Target, the sulfur carrier protein ThiS from Buchnera aphidicola: MIKIWVNDSQIKLNIPYSISNLIDTLKLDINGIAFAVNSTVISDSNWINNFLKDGDKIVVFHAINGG

Starting binder, an antibody Fv: VH: QVQLPESGPRLVKPSETLSLTCSVSGESVNSYRNSWTWIRQHPGKGLEWIGNIAHNGVTNYSPSLKTRLTISIDTSKNQFYLRLNSATAADTAVYYCARYGETVLGIFHVIYLMDVWGQGTTVTVSS VL: DIVMTQSPLSLPVTPGEPASISCRSSQSLQTANGDNDLDWYLQKPGQSPQLLIYLASRRFSGVPDRFSGSGSGTYFTLKISRVEAEDVGVYYCMQDEEFPFTFGQGTKVEIK

In silico complex, binder last:
């Protein structure tokens, strides 16, 4: 198990767990969203291969459609 | 609807390997949402978690059994396995498999529950 | 390893009366989001264990509302408001905060 932060919420997850897995579990609409892992933005081409680690801090935000 | 029958030899001789199979139906063992668990119960005693395996083969073992324990998974057969080397009479128990399954309770609220259990299989280690 | 200690270990009850079981952990089970990683199971005679309560206080699907859980940190309680004959068996608390997952010793509830 790992413990990660998504915005201000802690989540405990089995490993391995990718950003793509997290999108699927949380049913996020992928249009216009971006992920930062420990302050590094991860491109959508790398979501399936980016595996979360214990203590990772994830920020989910709309990167394109500022409102 | 998910079912986890355990199977394997009921009698094991001392020093031999205790080997059990958990056959999963109603769901794939290859889901990132689950990990698969072995738990045992000695005669007249309580429950002991012995280890688990994730869909990709990553394992966690109880420290007391770690040196003798192997848990493995076969996605083509939809099964996972327990091997306990160098069996002794102290390994006599009912062995259960269980699903440690993902549940989403709300936005960003993910938990895991041991929500599905097999019926258990008794293994006796005796000469 | 987190040690889980249940009390009492044996609990004879009269049907229709309340029952209370305590569970103490050797370290806090509370996560940073406020969840308590403490579950309760019932093993009825001749059966495999079944989940009753998760996150210390939430009833699993199909569990009657006479079962309730409470507590946080290191001390937790399972209550049965009115014991029925079908409630007999051994009750276990379990922590899944860290590996290895560990159970309490069990509390045997039986009709006196």
């Amino acid at each position: 198990m790992i413990k990660i932060w998504v915005n201000d919420s802690q989540i405990k997850l089995n490993i391995p767990y990718s950003i793509s897995n997290l999108i699927d579990t949380l049913k996020l609409d992928i249009n216009g969203i971006a992920f930062a892992v420990n302050s590094t933005v991860i491109s959508d081409s790398n979501w399936i291969n980016n595996f979360l680690k214990d203590g990772d801090k994830i920020v989910v935000f709309h990167a394109i459609n500022g409102g | 609807q998910v079912q986890l029958p355990e199977s394997g030899p009921r009698l094991v001789k001392p020093s031999e390997t205790l080997s059990l199979t958990c056959s999963v139906s109603g769901e794939s063992v290859n889901s990132y949402r689950n990990s698969w668990t072995w738990i045992r119960q000695h005669p007249g005693k309580g429950l002991e978690w012995i280890g688990n395996i994730a869909h990709n083969g990553v394992t966690n073992y109880s420290p007391s059994l770690k040196t003798r324990l192997t848990i493995s998974i076969d996605t083509s057969k939809n099964q996972f396995y327990l091997r306990l080397n160098s069996a002794t009479a102290a390994d006599t128990a009912v062995y259960y498999c269980a699903r440690y399954g993902e549940t989403v309770l709300g936005i960003f609220h993910v938990i895991y529950l041991m929500d599905v259990w097999g019926q258990g299989t008794t293994v006796t280690v005796s000469s | 390893d987190i040690v889980m200690t249940q009390s009492p270990l044996s609990l004879p009850v009269t049907p229709g009366e309340p029952a209370s079981i305590s569970c103490r952990s050797s370290q806090s089970l509370q996560t940073a989001n406020g969840d308590n990683d403490l579950d309760w199971y019932l093993q009825k005679p001749g059966q495999s264990p079944q989940l009753l309560i998760y996150l210390a206080s939430r009833r699993f699907s199909g569990v009657p509302d006479r079962f309730s859980g409470s507590g946080s940190g290191t001390y937790f309680t399972l209550k049965i408001s009115r014991v029925e004959a079908e409630d007999v068996g051994v009750y276990y608390c379990m922590q899944d905060e860290e590996f290895p997952f560990t159970f309490g010793q069990g509390t045997k509830v039986e009709i006196k």

The site takes in the target's N-terminal M1, strand residues including K3, W5, V6 and S9 to L13, the loop from N14 to S18, and a helix that presents N21, D24, T25 and L26. Binder residues carry the prefix VH or VL, and residues without a prefix belong to the target. Numbering runs sequentially along each chain and follows no antibody scheme. All structures and binding effects here come from computation, not measurement. Each variant is built on the best design so far, called the reference, and compared with it.

The first variant is VL D37E, in CDR-L1, where the aspartate forms a salt bridge with K12. Predicted binding places it level with the reference. Glutamate makes the same bridge, so the flexible lysine apparently accommodates an acid of either length. The starting design remains the reference.

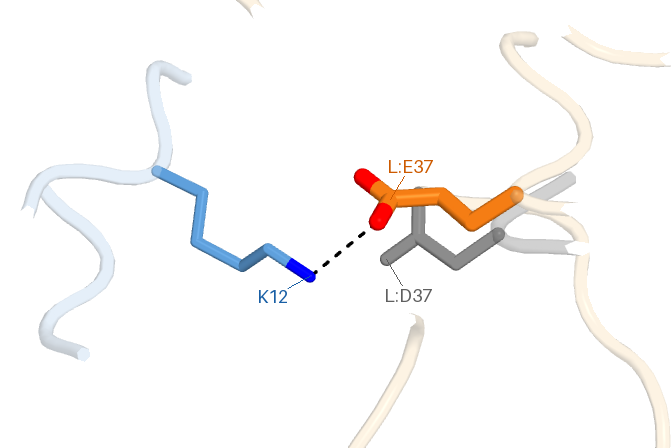
VL D37E beside target K12, with the old side chain in gray, the new one in orange and the target residue in blue. In every panel, a dashed line is a polar contact in that particular model; the text goes by what most predictions agree on, which may be fewer bonds.

VH Y112N replaces a CDR-H3 tyrosine that lies against M1, L13 and N14 and hydrogen bonds to the N14 backbone. What this does to the binder is lower its predicted affinity. Asparagine still touches N14 but loses the hydrogen bond and the contacts with M1 and L13. Among other shifts, VH Y100 leaves M1 and VH V110 trades L13 for T25. The ring probably both covers nonpolar target surface and supports its neighbours, which a short amide does poorly. The tyrosine stays.

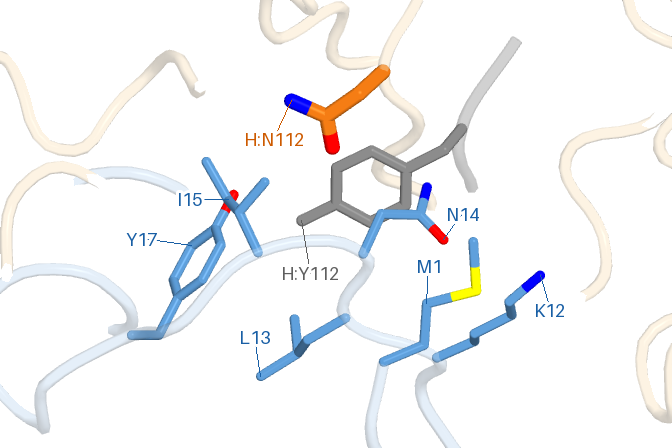
VH Y112N among target M1, L13, N14 and their neighbours.

VH Y32S shortens a CDR-H1 residue that faces the helix. The tyrosine rests on Y17 and N21, and hydrogen bonds to the backbone of N21 and T25 and to the side chains of D24 and T25. The substitution makes computed binding weaker and is dropped. Serine only grazes I15 and N21, and contacts shift in CDR-H2 and CDR-H3. It keeps a hydroxyl, but seems too short to deliver it to the helix.

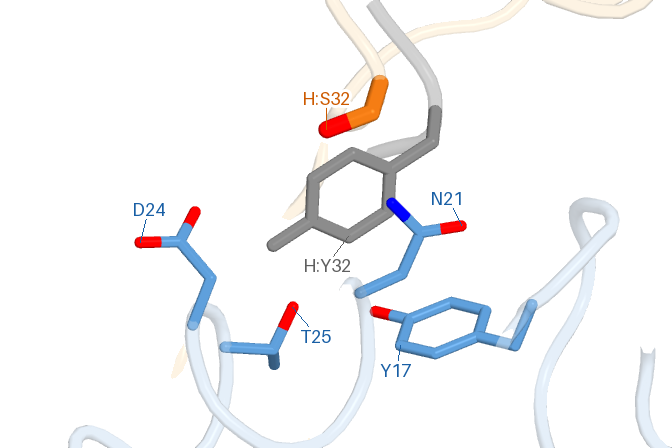
VH Y32S with target Y17, N21, D24 and T25.

VH V110I adds a carbon to a CDR-H3 valine that sits against I11 and L13. The modelled effect is a tighter hold on the target. Isoleucine keeps those strand contacts and also reaches T25 and L26 on the helix. It likely fills spare room between strand and helix, burying more nonpolar surface with the same beta-branched shape. This variant becomes the reference.

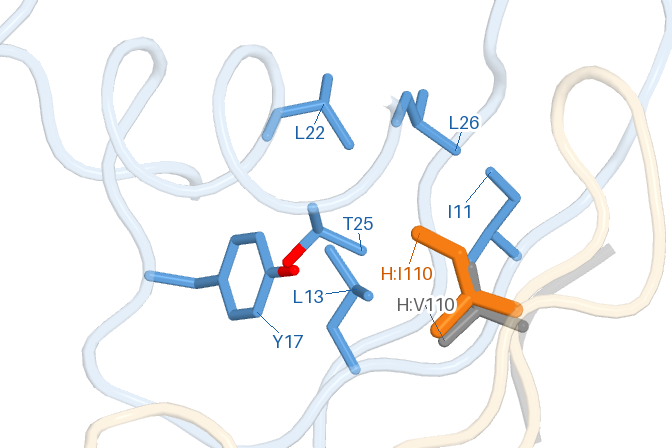
VH V110I with target I11, L13, T25, L26 and nearby residues.

VH H55R changes a CDR-H2 histidine that leans on P16. With this substitution, recognition of the target is predicted to improve. Arginine still touches P16 and adds hydrogen bonds to the P16 backbone and to N21, while VH V58 comes into contact with I15. The gain could come from these additions or from removing a histidine that fits poorly, and this comparison cannot separate the two. The reference now carries VH V110I + VH H55R.

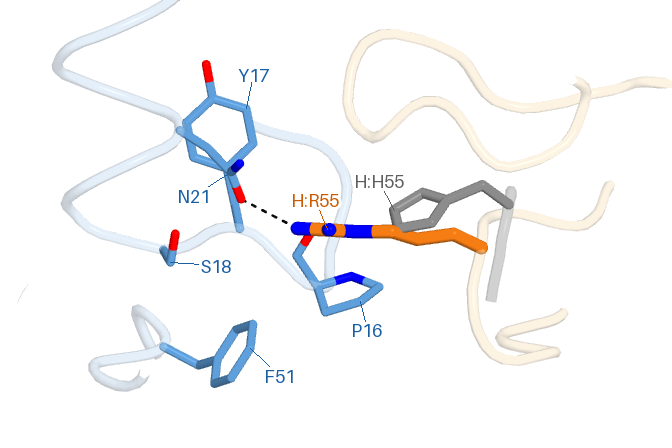
VH H55R near target P16, Y17, S18, N21 and F51.

VH F108Y puts a hydroxyl on a CDR-H3 ring that nestles against V6, L26 and V60. I'd call it neutral for predicted binding. Tyrosine touches the same hydrophobic residues, which suggests that the ring does the work and the hydroxyl is merely tolerated. The reference keeps phenylalanine.

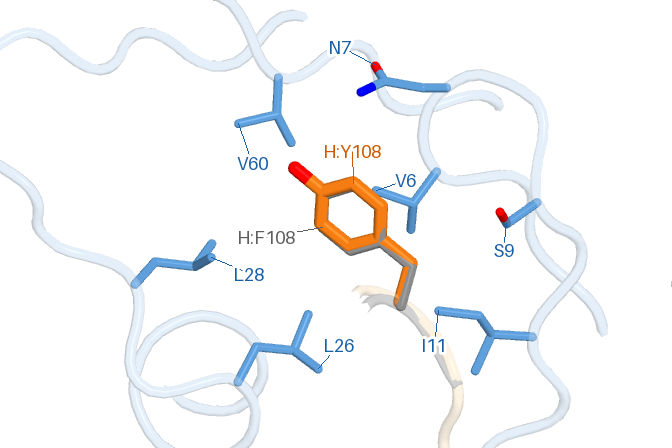
VH F108Y with target V6, L26, V60 and surrounding residues.

VL D37E is now tried on the updated reference, in which the aspartate still pairs with K12. The calculation again places it level with the reference. Glutamate preserves the salt bridge, and the VH substitutions appear to have created no preference for a longer acid here. Aspartate is retained.

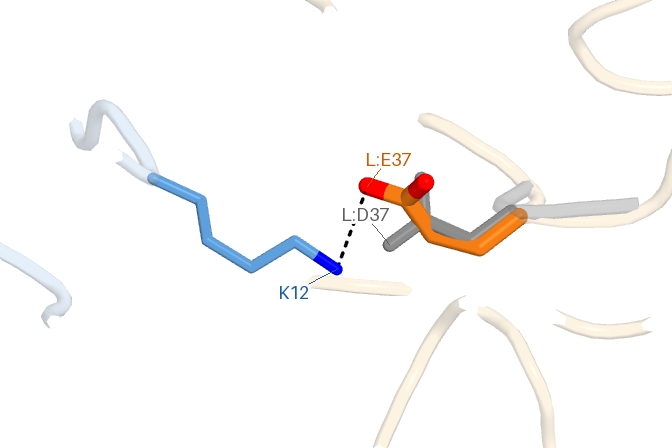
VL D37E and target K12.

VH V104S swaps a CDR-H3 valine in contact with T25 for a small polar residue. In the model, this lowers the binder's affinity. Serine makes no lasting contact with the target. Threonine has a methyl group as well as a hydroxyl, and valine probably offers it a nonpolar surface that serine cannot supply. The substitution is set aside.

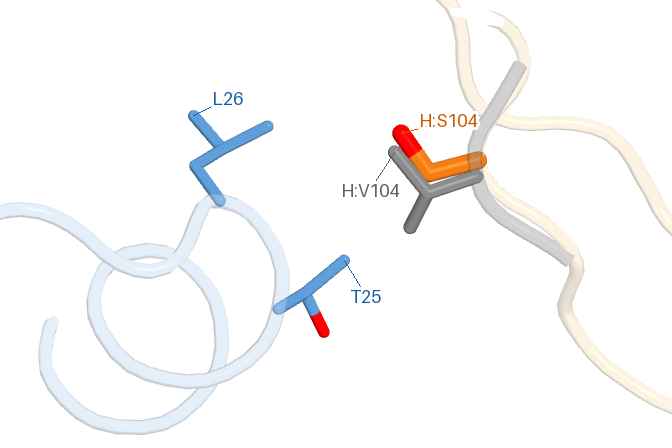
VH V104S next to target T25 and L26.

VH Y100S removes a CDR-H3 ring that lies against M1. It makes predicted binding much weaker and is not kept. Serine has no stable target contact, and the changes spread: VH Y112 loses M1, VH N56 loses P16 and VH V58 loses I15. New contacts from VH A54 to I15 and from VH F108 to S9 and I11 do not compensate. So large a loss suggests that the ring helps hold the binding loops in position, besides covering the methionine.

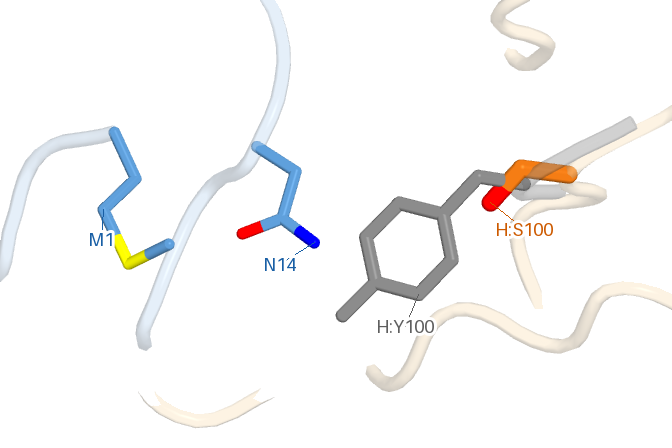
VH Y100S with target M1 and N14.

VH Y100F takes only the hydroxyl from that same tyrosine beside M1. The computed hold on the target is neither tighter nor looser. Phenylalanine maintains the M1 contact. Read together with the serine variant, this points to the bulky ring as the useful part and the hydroxyl as dispensable, in keeping with the way methionine often settles against aromatic rings. The reference is unchanged.

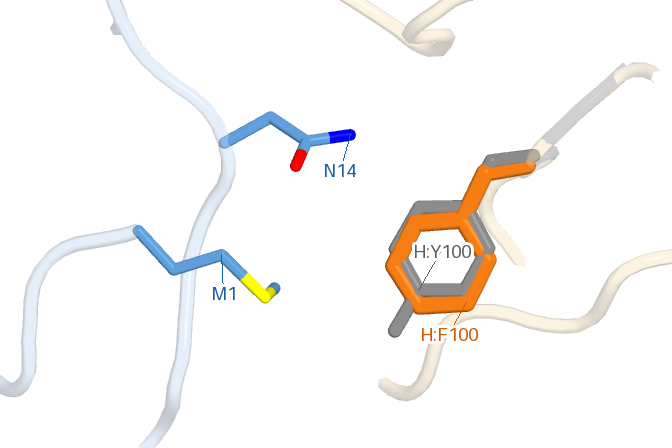
VH Y100F with target M1 and N14.

VL N33R brings a long, charged side chain to a CDR-L1 position where asparagine hydrogen bonds to the Q10 backbone. Should it be made, recognition is expected to continue about as before. Arginine also bonds to that backbone. Such a bond needs a well-placed partner but no particular charge, which may explain why either residue serves. Asparagine stays.

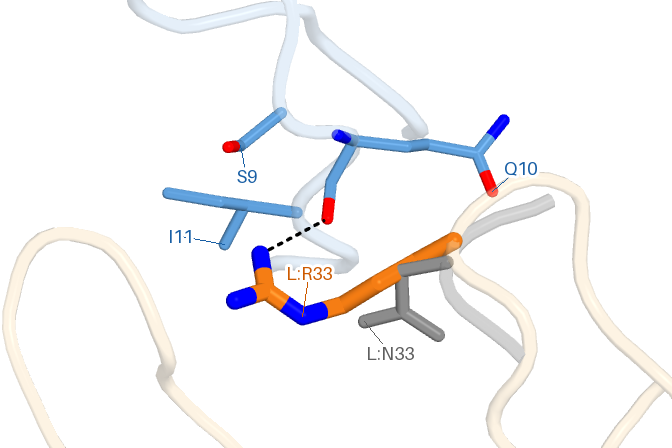
VL N33R along target S9, Q10 and I11.

VH R55S cuts back the CDR-H2 arginine that touches P16 and hydrogen bonds to the P16 backbone and to N21. I'd call this one neutral for modelled binding. Serine holds no persistent contact with the target, so the contacts do not explain the result. It also casts doubt on crediting the earlier gain to arginine's hydrogen bonds. Relief from an unfavorable histidine would fit both variants, though that remains an inference. The reference keeps arginine.

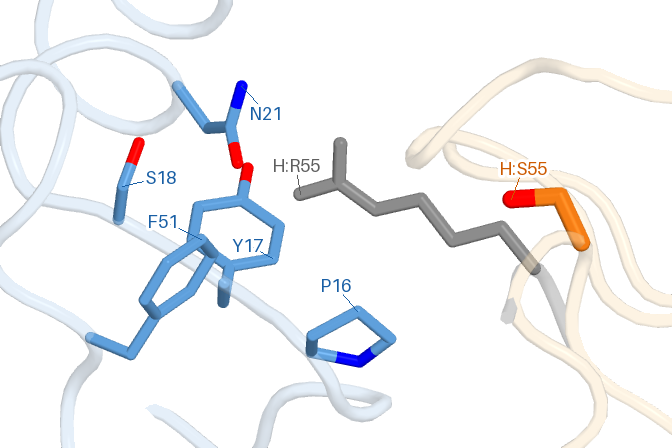
VH R55S near target P16, Y17, S18, N21 and F51.

VH S35A removes the hydroxyl from a CDR-H1 serine that just brushes N14. Its predicted binding comes out level with the reference. Alanine brushes N14 just as lightly, and VH Y100 picks up a contact with that residue. The serine hydroxyl seems to contribute little, and the substitution is not carried forward.

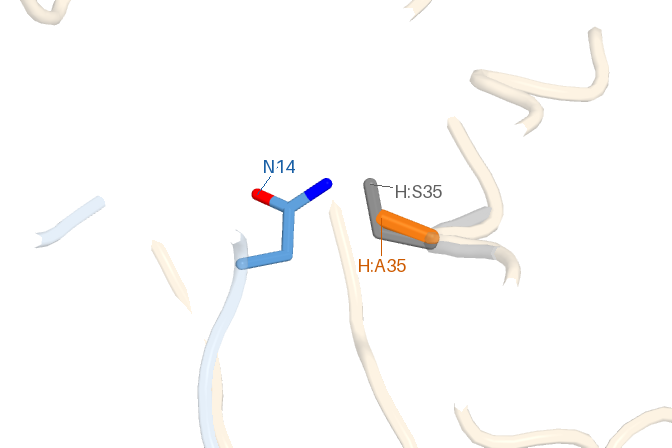
VH S35A beside target N14.

VL E97D shortens a CDR-L3 glutamate that forms salt bridges with K3 and K12. This leaves the binder's computed affinity essentially unchanged. Aspartate loses the bridges and makes only glancing contact with the lysines. Surface salt bridges compete with water and restrict flexible side chains, so their net value here may be small. Glutamate remains in the reference.

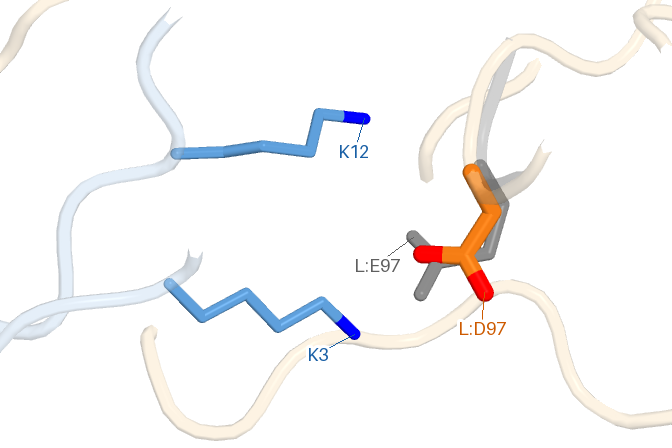
VL E97D with target K3 and K12.

VL A32G deletes the methyl group of a CDR-L1 alanine that touches W5 and Q10 and makes a backbone hydrogen bond to Q10. Predicted binding is no different to speak of. Glycine gives up the packing but keeps the hydrogen bond, and VH Y100 gains a contact with N14. If this position contributes, it probably does so through its main chain. Alanine is kept.

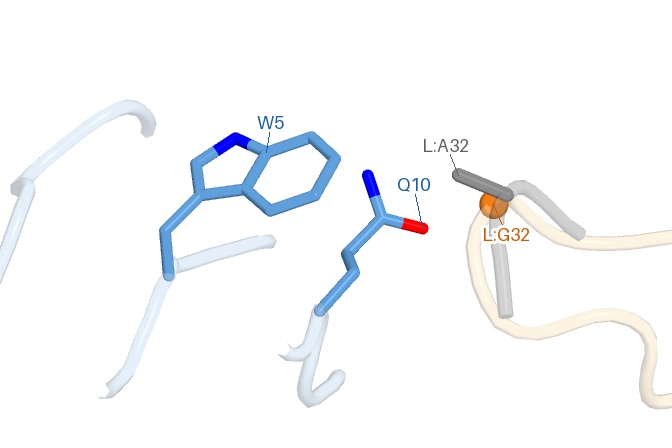
VL A32G next to target W5 and Q10.

VH R33K exchanges one positive residue for another in CDR-H1, where arginine forms a salt bridge with D24. The modelled hold is neither tighter nor looser. Lysine loses the bridge and ends up near the like charge of K27. Both changes look unfavorable, so the contacts do not account for the level result, although the bridge may simply be worth little. The reference stands.

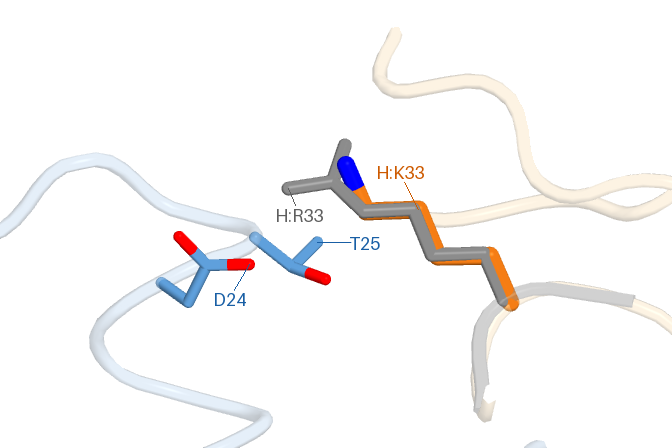
VH R33K with target D24 and T25.

VH N34T alters a CDR-H1 asparagine that is only in marginal contact with N14. With threonine there, recognition is predicted to carry on much the same. The new residue has no consistent target contact, and there was presumably little to lose at this edge of the interface. The substitution is not adopted.

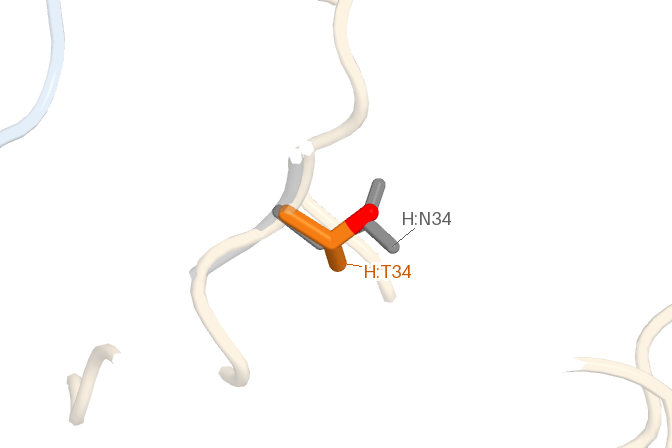
VH N34T, with no target residue close enough to be drawn.

VH Y32R replaces the CDR-H1 tyrosine that, in the current reference, lies against Y17, N21 and D24 and hydrogen bonds to N21, D24 and T25. I'd call it a loser for predicted binding, by a wide margin. Yet arginine looks well connected: it hydrogen bonds to Y17, T25 and the N21 backbone, touches N21 and forms a salt bridge with D24. What disappears is the packing against Y17 and D24, the bond to the T25 backbone, and the packing of VH E102 against T25. Since serine also scores worse, the position probably needs a rigid ring with a hydroxyl at its tip, a fit that a flexible charged chain does not reproduce. The tyrosine stays.

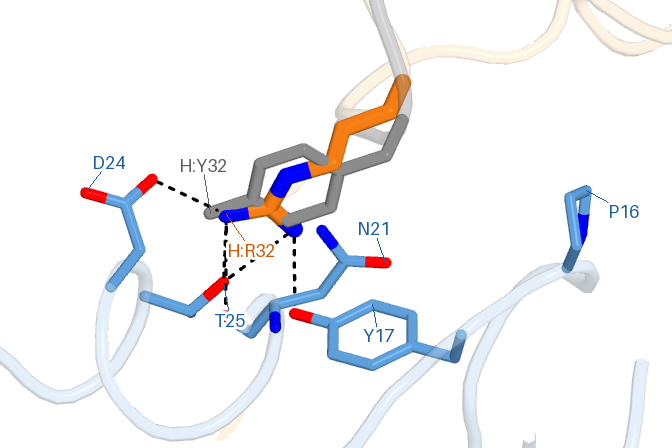
VH Y32R among target P16, Y17, N21, D24 and T25.

The best design overall is VH V110I + VH H55R, which has a confidently modelled interface and is predicted to bind far better than the start. Its sequence is: VH: QVQLPESGPRLVKPSETLSLTCSVSGESVNSYRNSWTWIRQHPGKGLEWIGNIARNGVTNYSPSLKTRLTISIDTSKNQFYLRLNSATAADTAVYYCARYGETVLGIFHIIYLMDVWGQGTTVTVSS VL: DIVMTQSPLSLPVTPGEPASISCRSSQSLQTANGDNDLDWYLQKPGQSPQLLIYLASRRFSGVPDRFSGSGSGTYFTLKISRVEAEDVGVYYCMQDEEFPFTFGQGTKVEIK

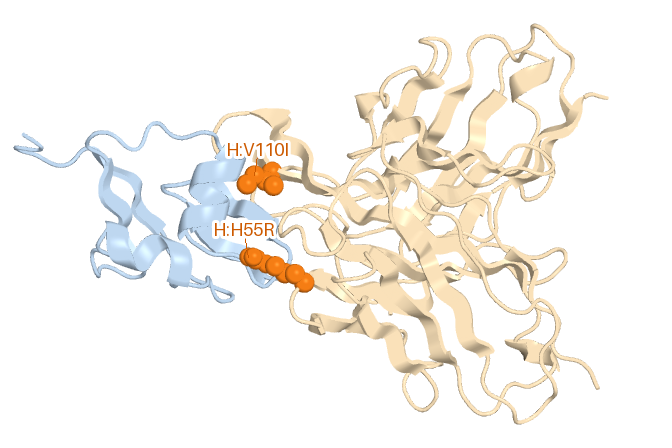
The whole final complex, with the target in pale blue, the binder in pale orange and the side chains of VH I110 and VH R55 as orange spheres.

Against this face of ThiS, the predictions favor close aromatic and aliphatic packing from CDR-H3 and CDR-H1. They favor tyrosine at VH 32 against Y17 and the helix, tyrosine at VH 112 over M1, L13 and N14, and either tyrosine or phenylalanine at VH 100 beside M1. Isoleucine is preferred to valine at VH 110, where it spans strand and helix, and valine to serine at VH 104 against T25. Phenylalanine and tyrosine serve about equally at VH 108, on the patch formed by V6, L26 and V60. At VH 55, arginine is favored over histidine, but serine does about as well as arginine, so its hydrogen bonds appear optional.

The charged contacts and the VL positions tested are more forgiving. The salt bridges from VH R33 and VL E97 can each be lost with little predicted effect, and the substitutions at VL 32, VL 33 and VL 37, all of which preserve the bond to Q10 or K12, are neutral. What the predictions argue against is putting small polar residues at VH 32, VH 100, VH 104 or VH 112, or trading the ring of VH Y32 for arginine, even with a salt bridge to D24 on offer.